A tryptophan sits on a strand of the Tc1-like transposase DDE domain-containing protein from bacteria, the target here. The site around it includes leucines, a loop carrying proline and arginine, and helices that mix hydrophobic and polar side chains. The binder is a helical miniprotein of 66 residues.

Target sequence: MELWAMDEHRVGLKPMVRRLWVPWWETPIAKVQWRYEWVWVWGFVHPASGQTYWWLLPRVNIQLFNQVLADFAQHFSLGQNKHVILTVDQAGWHTGQDIVLPEGLHLEFLPPYSPELQPAERLWSILDEPIANRTFENIFELEQLLCNRCCVLLKQPELIRGLTHFHWWQDAKA

Starting binder: QPLLRNLSAAQFLAAVKELFRRRGYEEAWYFVREWLLANPDDPEYVREFLLYYQRINFALAEEAQQ

Here is the predicted structure of the unmutated complex.
């Protein structure tokens, strides 16, 4: 039984001014709407090996969490003969009653306000390294750089192991 | 963008698939992203749009390496 960690990391752009169109027969004033745009990076890590798994999404909620967990379980062939314990924080979309756990996947919750106990927190500084102190023209450009960075980190399990493998973090015997 | 709000999820997904086949990956990416922001509560189509979101990002990463 493998012990994994997972967390979500938000990377944002400056607010964008958005003009709302109205039909020509209404008041002809442009409506201005401020909108933040974000990339949510979902990072899974197996600290004992340095293996990672990534999703980049425009938001977080229970429905997307259920789909991401189902995808994770399918990708790693979880089921009766292969089990993962996934350690997460107590965010509302990790703890809601509508959460559907795939066979072989189990959640364990960190205490509140305990980022130092979360191996996935160690991923964010090296994920953000190529985008630190940069500006981007649009959200597409930002997400593409993050996607490329995730691909690079996938190929560096020894680096990830060194960053995330706390000596007390041990895979469980079934 | 306003015209796309009148399409069913199936029609919207078909448009995304056609853009993907034509290698219009950036356009397809924006279509899927806007759908996910607006319609994440439709479980029949959320999985399909998520899979295409990942396929588009993967295809774009492959093109960047060439």
């Amino acid at each position: 039984m493998e012990l994994w960690a997972m967390d979500e990391h938000r990377v944002g752009l400056k607010p964008m001014v958005r003009r709302l169109w109205v039909p020509w027969w209404e008041t002809p004033i442009a409506k201005v709407q401020w909108r933040y745009e974000w990339v949510w990076v979902w990072g899974f890590v197996h600290p004992a090996s340095g293996q990672t798994y990534w999703w980049l999404l425009p938001r977080v909620n229970i429905q997307l969490f259920n789909q991401v967990l189902a995808d994770f379980a399918q990708h790693f062939s979880l089921g009766q003969n292969k089990h993962v314990i996934l350690t997460v924080d107590q965010a509302g979309w990790h703890t809601g009653q509508d959460i559907v756990l795939p066979e072989g996947l189990h959640l364990e919750f960190l205490p509140p306000y305990s980022p130092e106990l979360q191996p996935a927190e160690r991923l964010w500084s090296i994920l953000d390294e190529p985008i630190a102190n940069r500006t981007f023209e649009n959200i597409f450009e930002l997400e593409q750089l993050l996607c490329n960075r995730c691909c690079v980190l996938l190929k560096q399990p020894e680096l990830i192991r060194g960053l995330t493998h706390f000596h007390w973090w041990q895979d469980a015997k079934a | 963008q306003p015209l796309l709000r009148n399409l069913s999820a199936a029609q919207f997904l078909a448009a995304v698939k056609e853009l993907f086949r034509r290698r219009g990956y950036e356009e397809a990416w924006y279509f899927v992203r806007e759908w996910l922001l607006a319609n994440p509560d439709d479980p029949e189509y959320v999985r399909e749009f998520l899979l295409y979101y990942q396929r588009i990002n993967f295809a774009l990463a492959e093109e960047a390496q060439q």

All structures and binding effects described here come from computation, not experiment. Each trial alters the incumbent, the best design so far, and substitutions carry forward only when the variant replaces it.

Will Tyr30→His, in the binder's third helix, let it engage the target more strongly?

Result: No, about as strongly in the prediction, so the starting design remains the incumbent. Tyrosine rests against target Phe140, whereas histidine instead touches target Trp21 and hydrogen-bonds to it. The smaller, more polar ring seems to trade one interaction for another of similar worth.

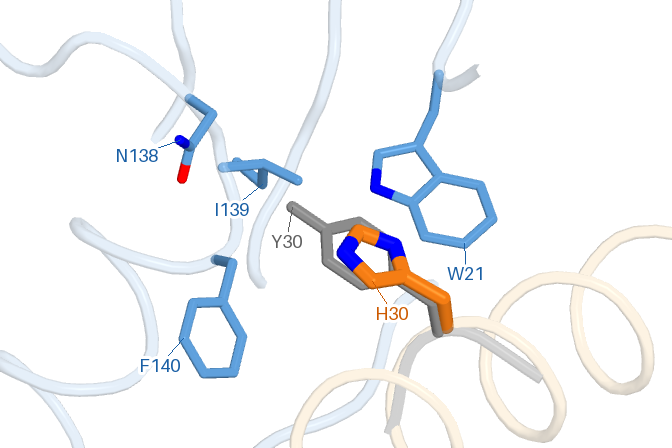
Tyr30→His, with the old side chain in gray, the new one in orange, and target Trp21, Asn138, Ile139 and Phe140 in blue. Here and below, any dashes link polar atoms that lie close in one sampled model; the text counts only contacts that most of the models share.

Up, down or flat: how does Pro40→Ser, in the loop between the binder's third and fourth helices, affect binding?

Result: Up, as modelled, and Ser40 joins the incumbent. Proline lies against target Arg59. Serine hydrogen-bonds to target Asn61 and touches target Leu64. Its hydroxyl and freer backbone may help the loop settle against this partly polar surface.

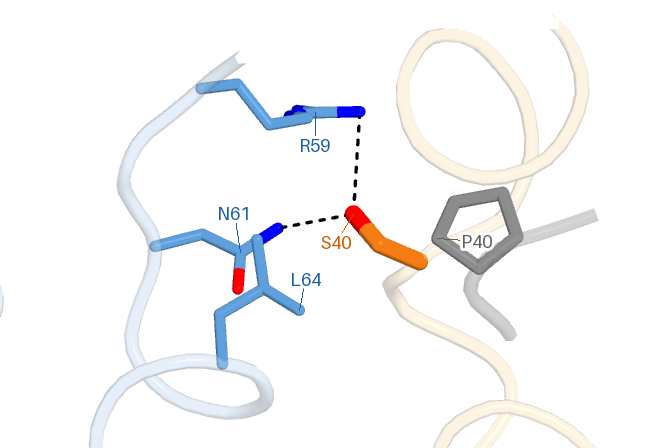
Pro40→Ser beside target Arg59, Asn61 and Leu64.

If Leu50→Met, in the fourth helix, were the only difference from the incumbent, would binding remain the same?

Result: No, it is predicted to increase greatly, and Met50 is kept. Leucine contacts the target's Trp55, Leu64 and Gln67; methionine also reaches its Leu57 and Val68. A longer, flexible, nonpolar chain plausibly fills this hydrophobic patch better. Nearby, binder Arg47 gains a hydrogen bond to target Gln74, binder Leu51 meets target Trp55, and binder Tyr53 meets target Leu56.

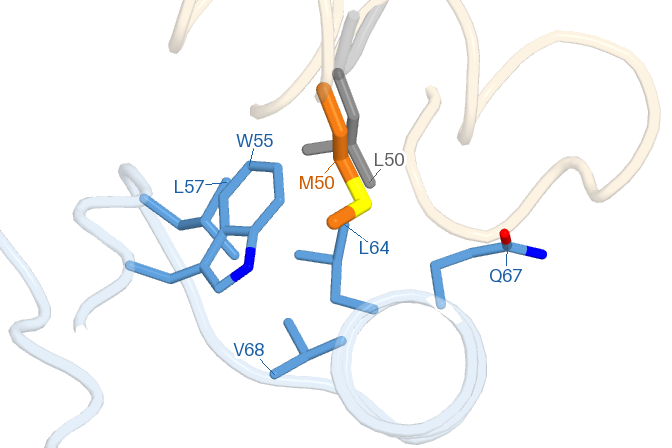
Leu50→Met among target Trp55, Leu57, Leu64, Gln67 and Val68.

Does Arg47→Glu, a charge reversal in the fourth helix, damage binding to the target?

Result: It does; predicted binding suffers, and Arg47 stays. Both side chains lie against target Gln67, but the shorter glutamate loses the hydrogen bond to target Gln74, and binder Met50 slips from target Val68. A negative charge may also be unwelcome near target Asp71.

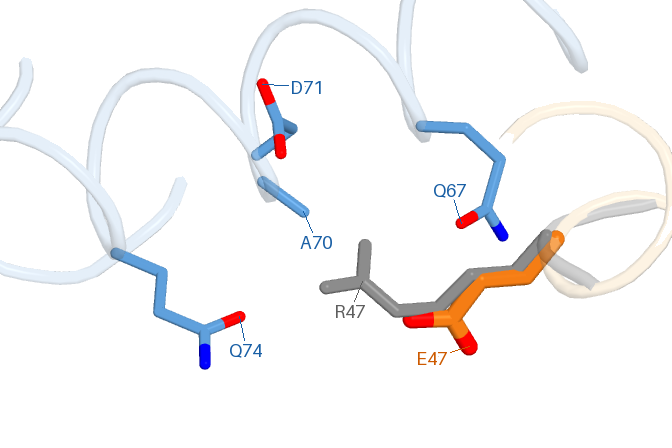
Arg47→Glu with target Gln67, Ala70, Asp71 and Gln74.

Will Val46→Leu, early in the fourth helix, let the binder engage the target more strongly?

Result: No, the modelled strength is about the same, and Val46 stays. Valine touches target Gln67, and leucine adds the target's Gln63 and Leu64, while binder Ser40 gains a hydrogen bond to target Arg59. However, the binder's Arg47, Met50 and Leu51 lose contact with the target's Gln67, Val68 and Trp55, respectively. Gains and losses appear to cancel.

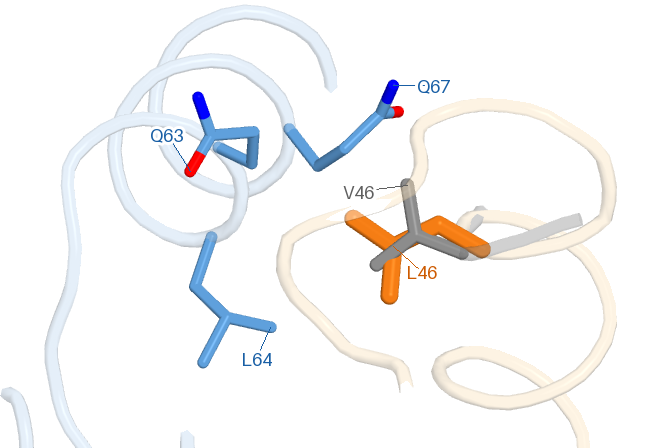
Val46→Leu next to target Gln63, Leu64 and Gln67.

Up, down or flat: what does Arg47→Ala do to binding?

Result: Down, in the prediction, so the incumbent stands. Alanine only grazes target Gln67 and cannot replace arginine's hydrogen bond to target Gln74. Since a neutral residue and an acidic one both fall short here, the likely common cause is the loss of arginine's reach and hydrogen-bond donors.

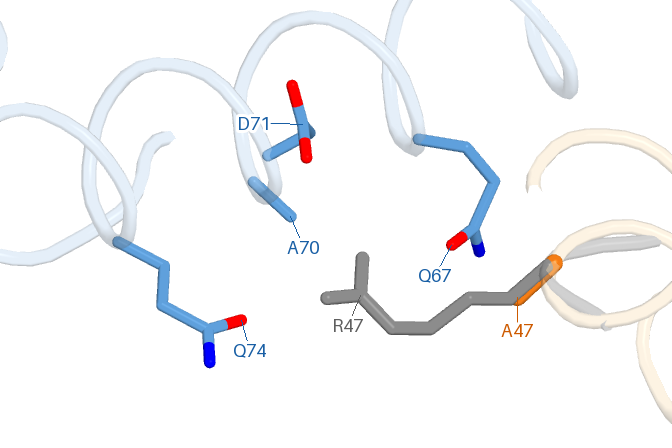
Arg47→Ala with target Gln67, Ala70, Asp71 and Gln74.

If Leu60→Ala, late in the fourth helix, were the only change, would binding remain the same?

Result: Yes, it is expected to remain about the same, and Leu60 is retained. Leucine rests on the target's Phe140 and Gln144, which alanine scarcely reaches. Elsewhere, binder Tyr30 meets target Ile139, binder Leu37 leans on target Arg59, and binder Asp41 hydrogen-bonds to target Asn61. Either these gains compensate or the leucine contributes little.

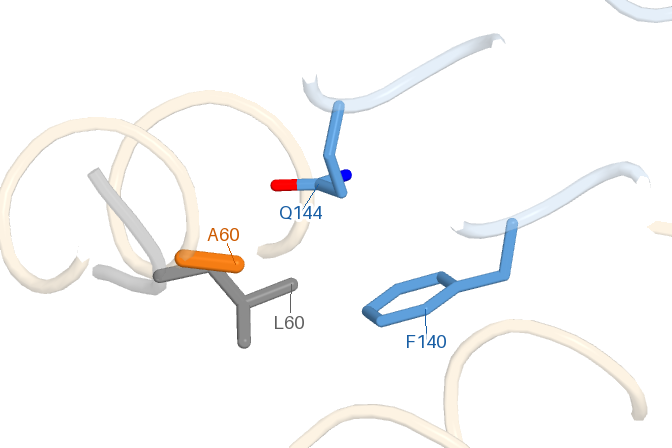
Leu60→Ala opposite target Phe140 and Gln144.

Does Arg33→Lys, in the third helix, damage binding?

Result: It does; computed binding suffers severely, and Arg33 stays. Although close to the like charge of target Arg35, arginine forms a salt bridge with target Glu37, hydrogen-bonds to the backbone of target Trp38, and lies against the target's Pro58 and Ile139. Lysine keeps only the proline contact, and binder Met50 loses target Val68. Positive charge alone is apparently insufficient: arginine's flat, branched tip can donate hydrogen bonds across a span that lysine's amine cannot cover.

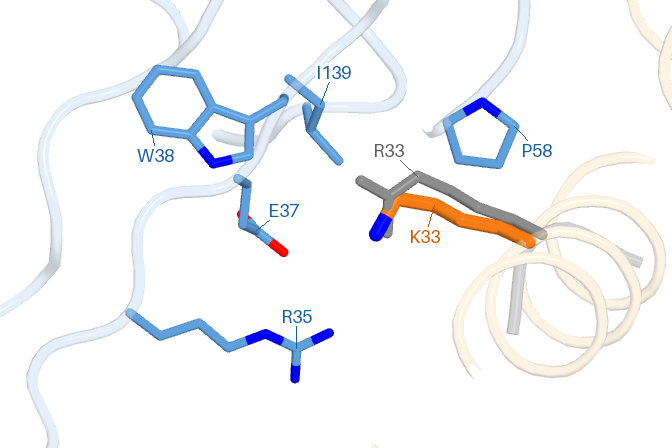
Arg33→Lys amid target Arg35, Glu37, Trp38, Pro58 and Ile139.

Will the loop substitution Asp41→Leu let the binder hold the target more strongly?

Result: No, about as strongly by prediction, so Asp41 remains. Aspartate only brushes the target's Asn61 and Gln63, while leucine presses against that glutamine and hydrogen-bonds to it through its own backbone. Backbone bonding to target Arg59 shifts from binder Leu37 to its neighbors Leu36 and Ala38, and binder Ser40 loses its contacts. The loop seems to find a different but equivalent seat.

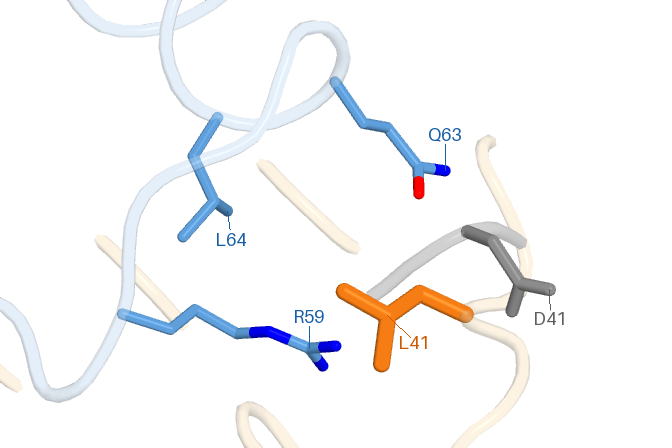
Asp41→Leu, with the old binder laid onto the new pose, near target Arg59, Gln63 and Leu64.

Up, down or flat: how does the Met50→Gln variant affect binding?

Result: Far down, as modelled, and Met50 stays. Glutamine still touches the target's Trp55, Leu57, Leu64 and Gln67 but misses its Val68, and binder Arg47 loses the bond to target Gln74. The Val46→Leu variant gives up that same valine contact without a net penalty, so the larger cost is probably that of placing a polar amide among hydrophobic side chains.

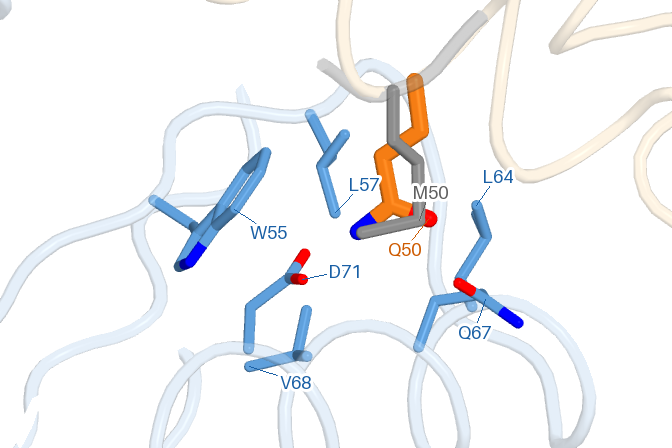
Met50→Gln among target Trp55, Leu57, Leu64, Gln67, Val68 and Asp71.

If Tyr53→Glu, in the binder's fourth helix, were the only difference, would binding remain the same?

Result: No, it is predicted to decrease, and the tyrosine stays. Its ring lies across the target's Leu56, Leu57 and Pro58, and it both touches and hydrogen-bonds to target Glu143. Glutamate gives this up and brings a negative charge close to that acid. New interactions, including binder Trp29 bonding to target Glu143 and binder Asp41 pairing with target Arg59, evidently do not cover the loss.

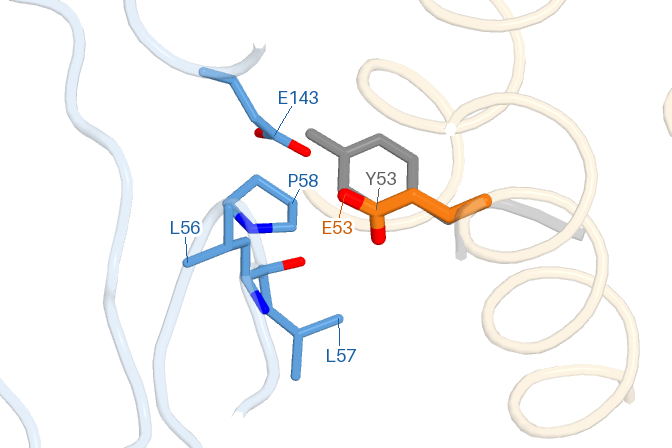
Binder Tyr53→Glu with target Leu56, Leu57, Pro58 and Glu143.

Do Glu26→Pro, in the third helix, and Tyr53→Met together damage binding?

Result: They do; modelled binding suffers, and neither is kept. Proline touches target Phe140 as glutamate does. Methionine only skims the target's Leu56, Pro58 and Glu143 and lacks tyrosine's hydrogen bond, while binder Leu51 leaves target Trp55. Losing the ring is a plausible cause, but proline can also disturb a helix, and this trial cannot separate the two.

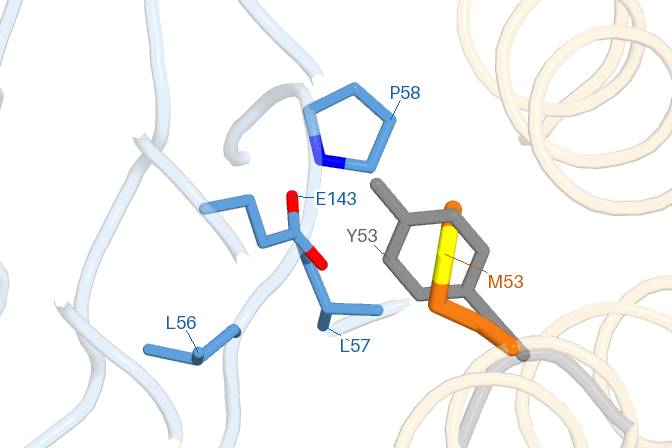
Binder Tyr53→Met with target Leu56, Leu57, Pro58 and Glu143.

Will Asn57→Lys, in the fourth helix, let the binder engage the target more strongly?

Result: No, less strongly in the prediction, so Asn57 stays. Asparagine hydrogen-bonds to the target's Glu143 and Gln144. Lysine instead makes a salt bridge with that glutamate and bonds to the backbone of target Leu56. Meanwhile, the binder's Met50, Leu51 and Tyr53 lose the target's Val68, Trp55 and Leu56, respectively. Accommodating the longer chain may loosen the neighboring packing.

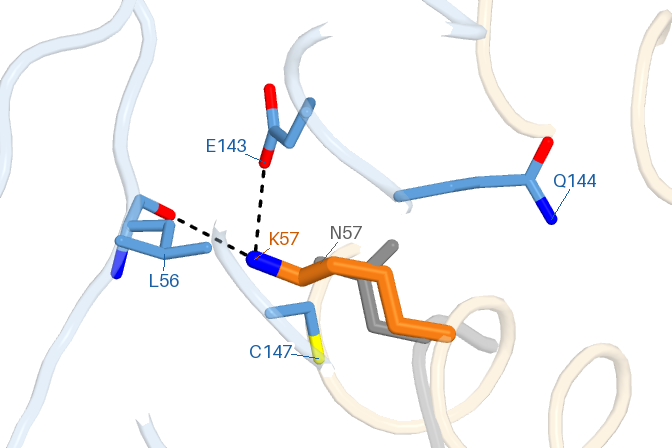
Asn57→Lys near target Leu56, Glu143, Gln144 and Cys147.

Up, down or flat: how do the loop substitutions Ser40→Pro and Pro43→Lys together affect binding?

Result: Flat, as computed, and the incumbent is unchanged. The restored proline trades target Leu64 for target Arg59, yet keeps a hydrogen bond to target Asn61 through its backbone. Binder Lys43 rests on target Gln63, which Pro43 hardly reaches. Lysine may offset the loss of serine, or serine may matter less in this incumbent than when it first entered.

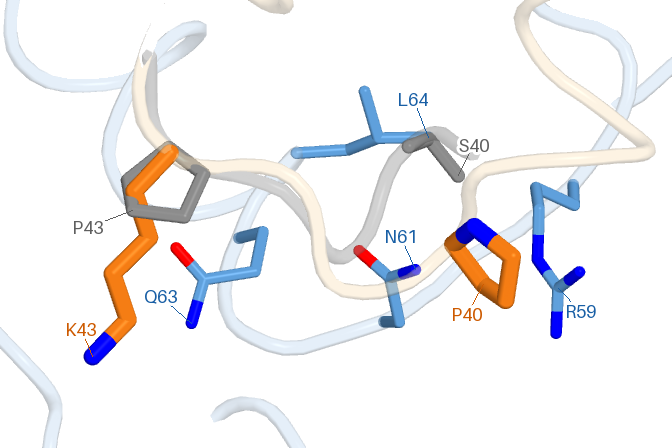
Ser40→Pro and Pro43→Lys beside target Arg59, Asn61, Gln63 and Leu64.

If Gln54→Arg and Ala61→Val, both in the fourth helix, were the only differences, would binding remain the same?

Result: No, it is predicted to increase, and both join the incumbent. Glutamine simply touches target Trp55. Arginine keeps that contact, lies against and hydrogen-bonds to the target's own Tyr53, bonds to the backbone of target Trp54, and forms a salt bridge with target Asp71. Valine reaches target Cys147, where alanine has no lasting contact, and binder Asp41 gains a salt bridge with target Arg59. Arginine's network is the more extensive, but neither substitution is tested alone, so the credit belongs to the pair.

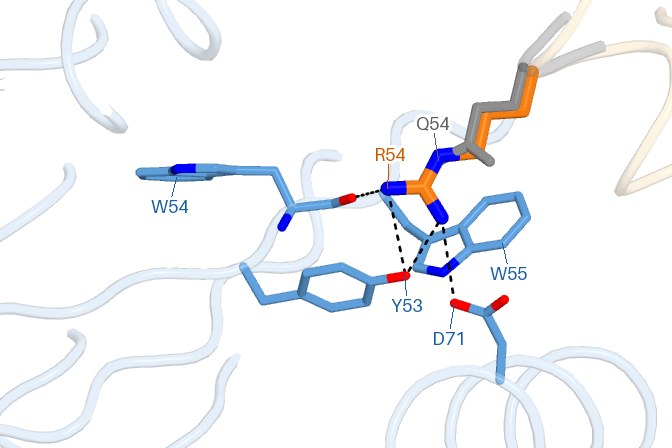
Binder Gln54→Arg with target Tyr53, Trp54, Trp55 and Asp71.

Do Glu26→Asp and Leu37→Phe, both in the third helix, damage binding?

Result: They do; predicted binding suffers, and both are dropped. Aspartate preserves the contact with target Phe140. Phenylalanine keeps the backbone hydrogen bond to target Arg59 but loses leucine's packing against that residue and target Pro58. Binder Asp41 also loses its salt bridge, and binder Arg54 its bond to target Trp54. The rigid ring may fit poorly, although a cost from aspartate cannot be excluded.

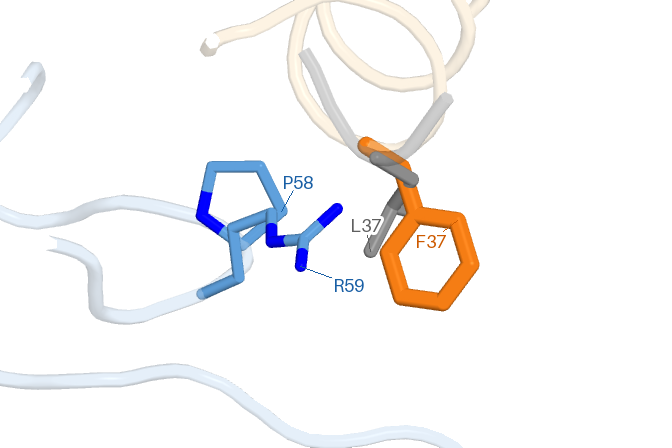
Leu37→Phe beside target Pro58 and Arg59.

Will Glu26→Lys let the binder engage the target more strongly?

Result: No, about as strongly, as modelled, and Glu26 stays. Either side chain rests on target Phe140, though with lysine binder Leu37 no longer leans on target Arg59. Tolerance of a charge reversal suggests that the phenylalanine contact relies on the hydrocarbon stem both residues share.

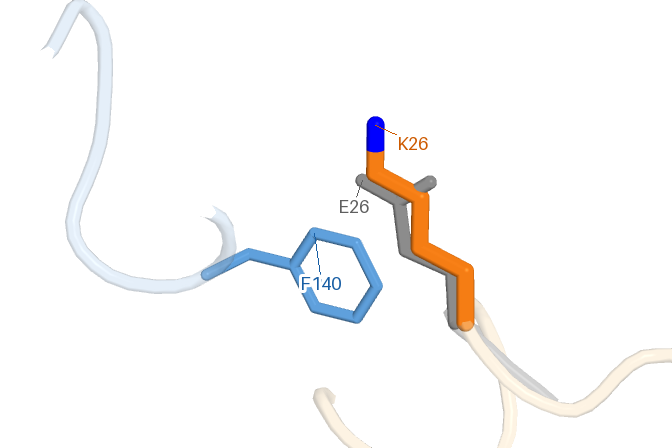
Glu26→Lys against target Phe140.

The best design overall carries Pro40→Ser, Leu50→Met, Gln54→Arg and Ala61→Val. It is predicted to bind far better than the starting design, and its interface is modelled with confidence.

Final binder: QPLLRNLSAAQFLAAVKELFRRRGYEEAWYFVREWLLANSDDPEYVREFMLYYRRINFALVEEAQQ

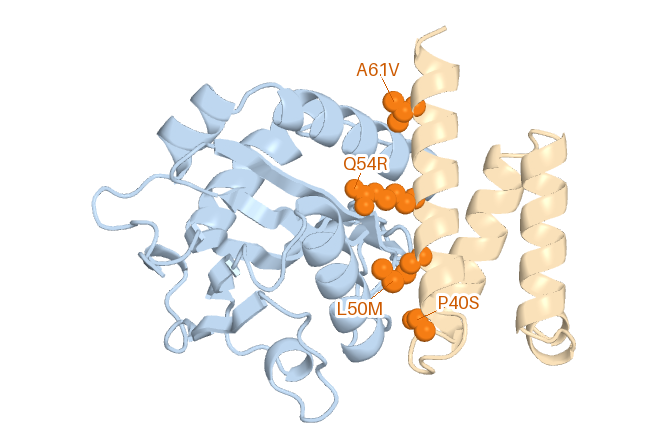
The whole final complex, with the target in pale blue, the binder in pale orange, and side chains that differ from the start as orange spheres.

Against this target, the predictions favor a flexible hydrophobic side chain at binder position 50, where methionine fits among the target's Trp55, Leu57, Leu64 and Val68. They favor arginine at binder position 33, facing target Glu37 and the adjoining backbone, and at 47, reaching target Gln74. The binder's Tyr53 and compact Asn57 both suit target Glu143, with the tyrosine ring also covering the target's Leu56 to Pro58.

Around that core, they favor binder Arg54 and Val61 as a pair and, less certainly, Ser40 and Leu37. Binder positions 26, 30, 41, 46 and 60 each tolerate the single substitution tried there, without gaining from it. The changes to avoid are a polar residue at 50, lysine at 33 or 57, a short or acidic residue at 47, and loss of the ring at 53.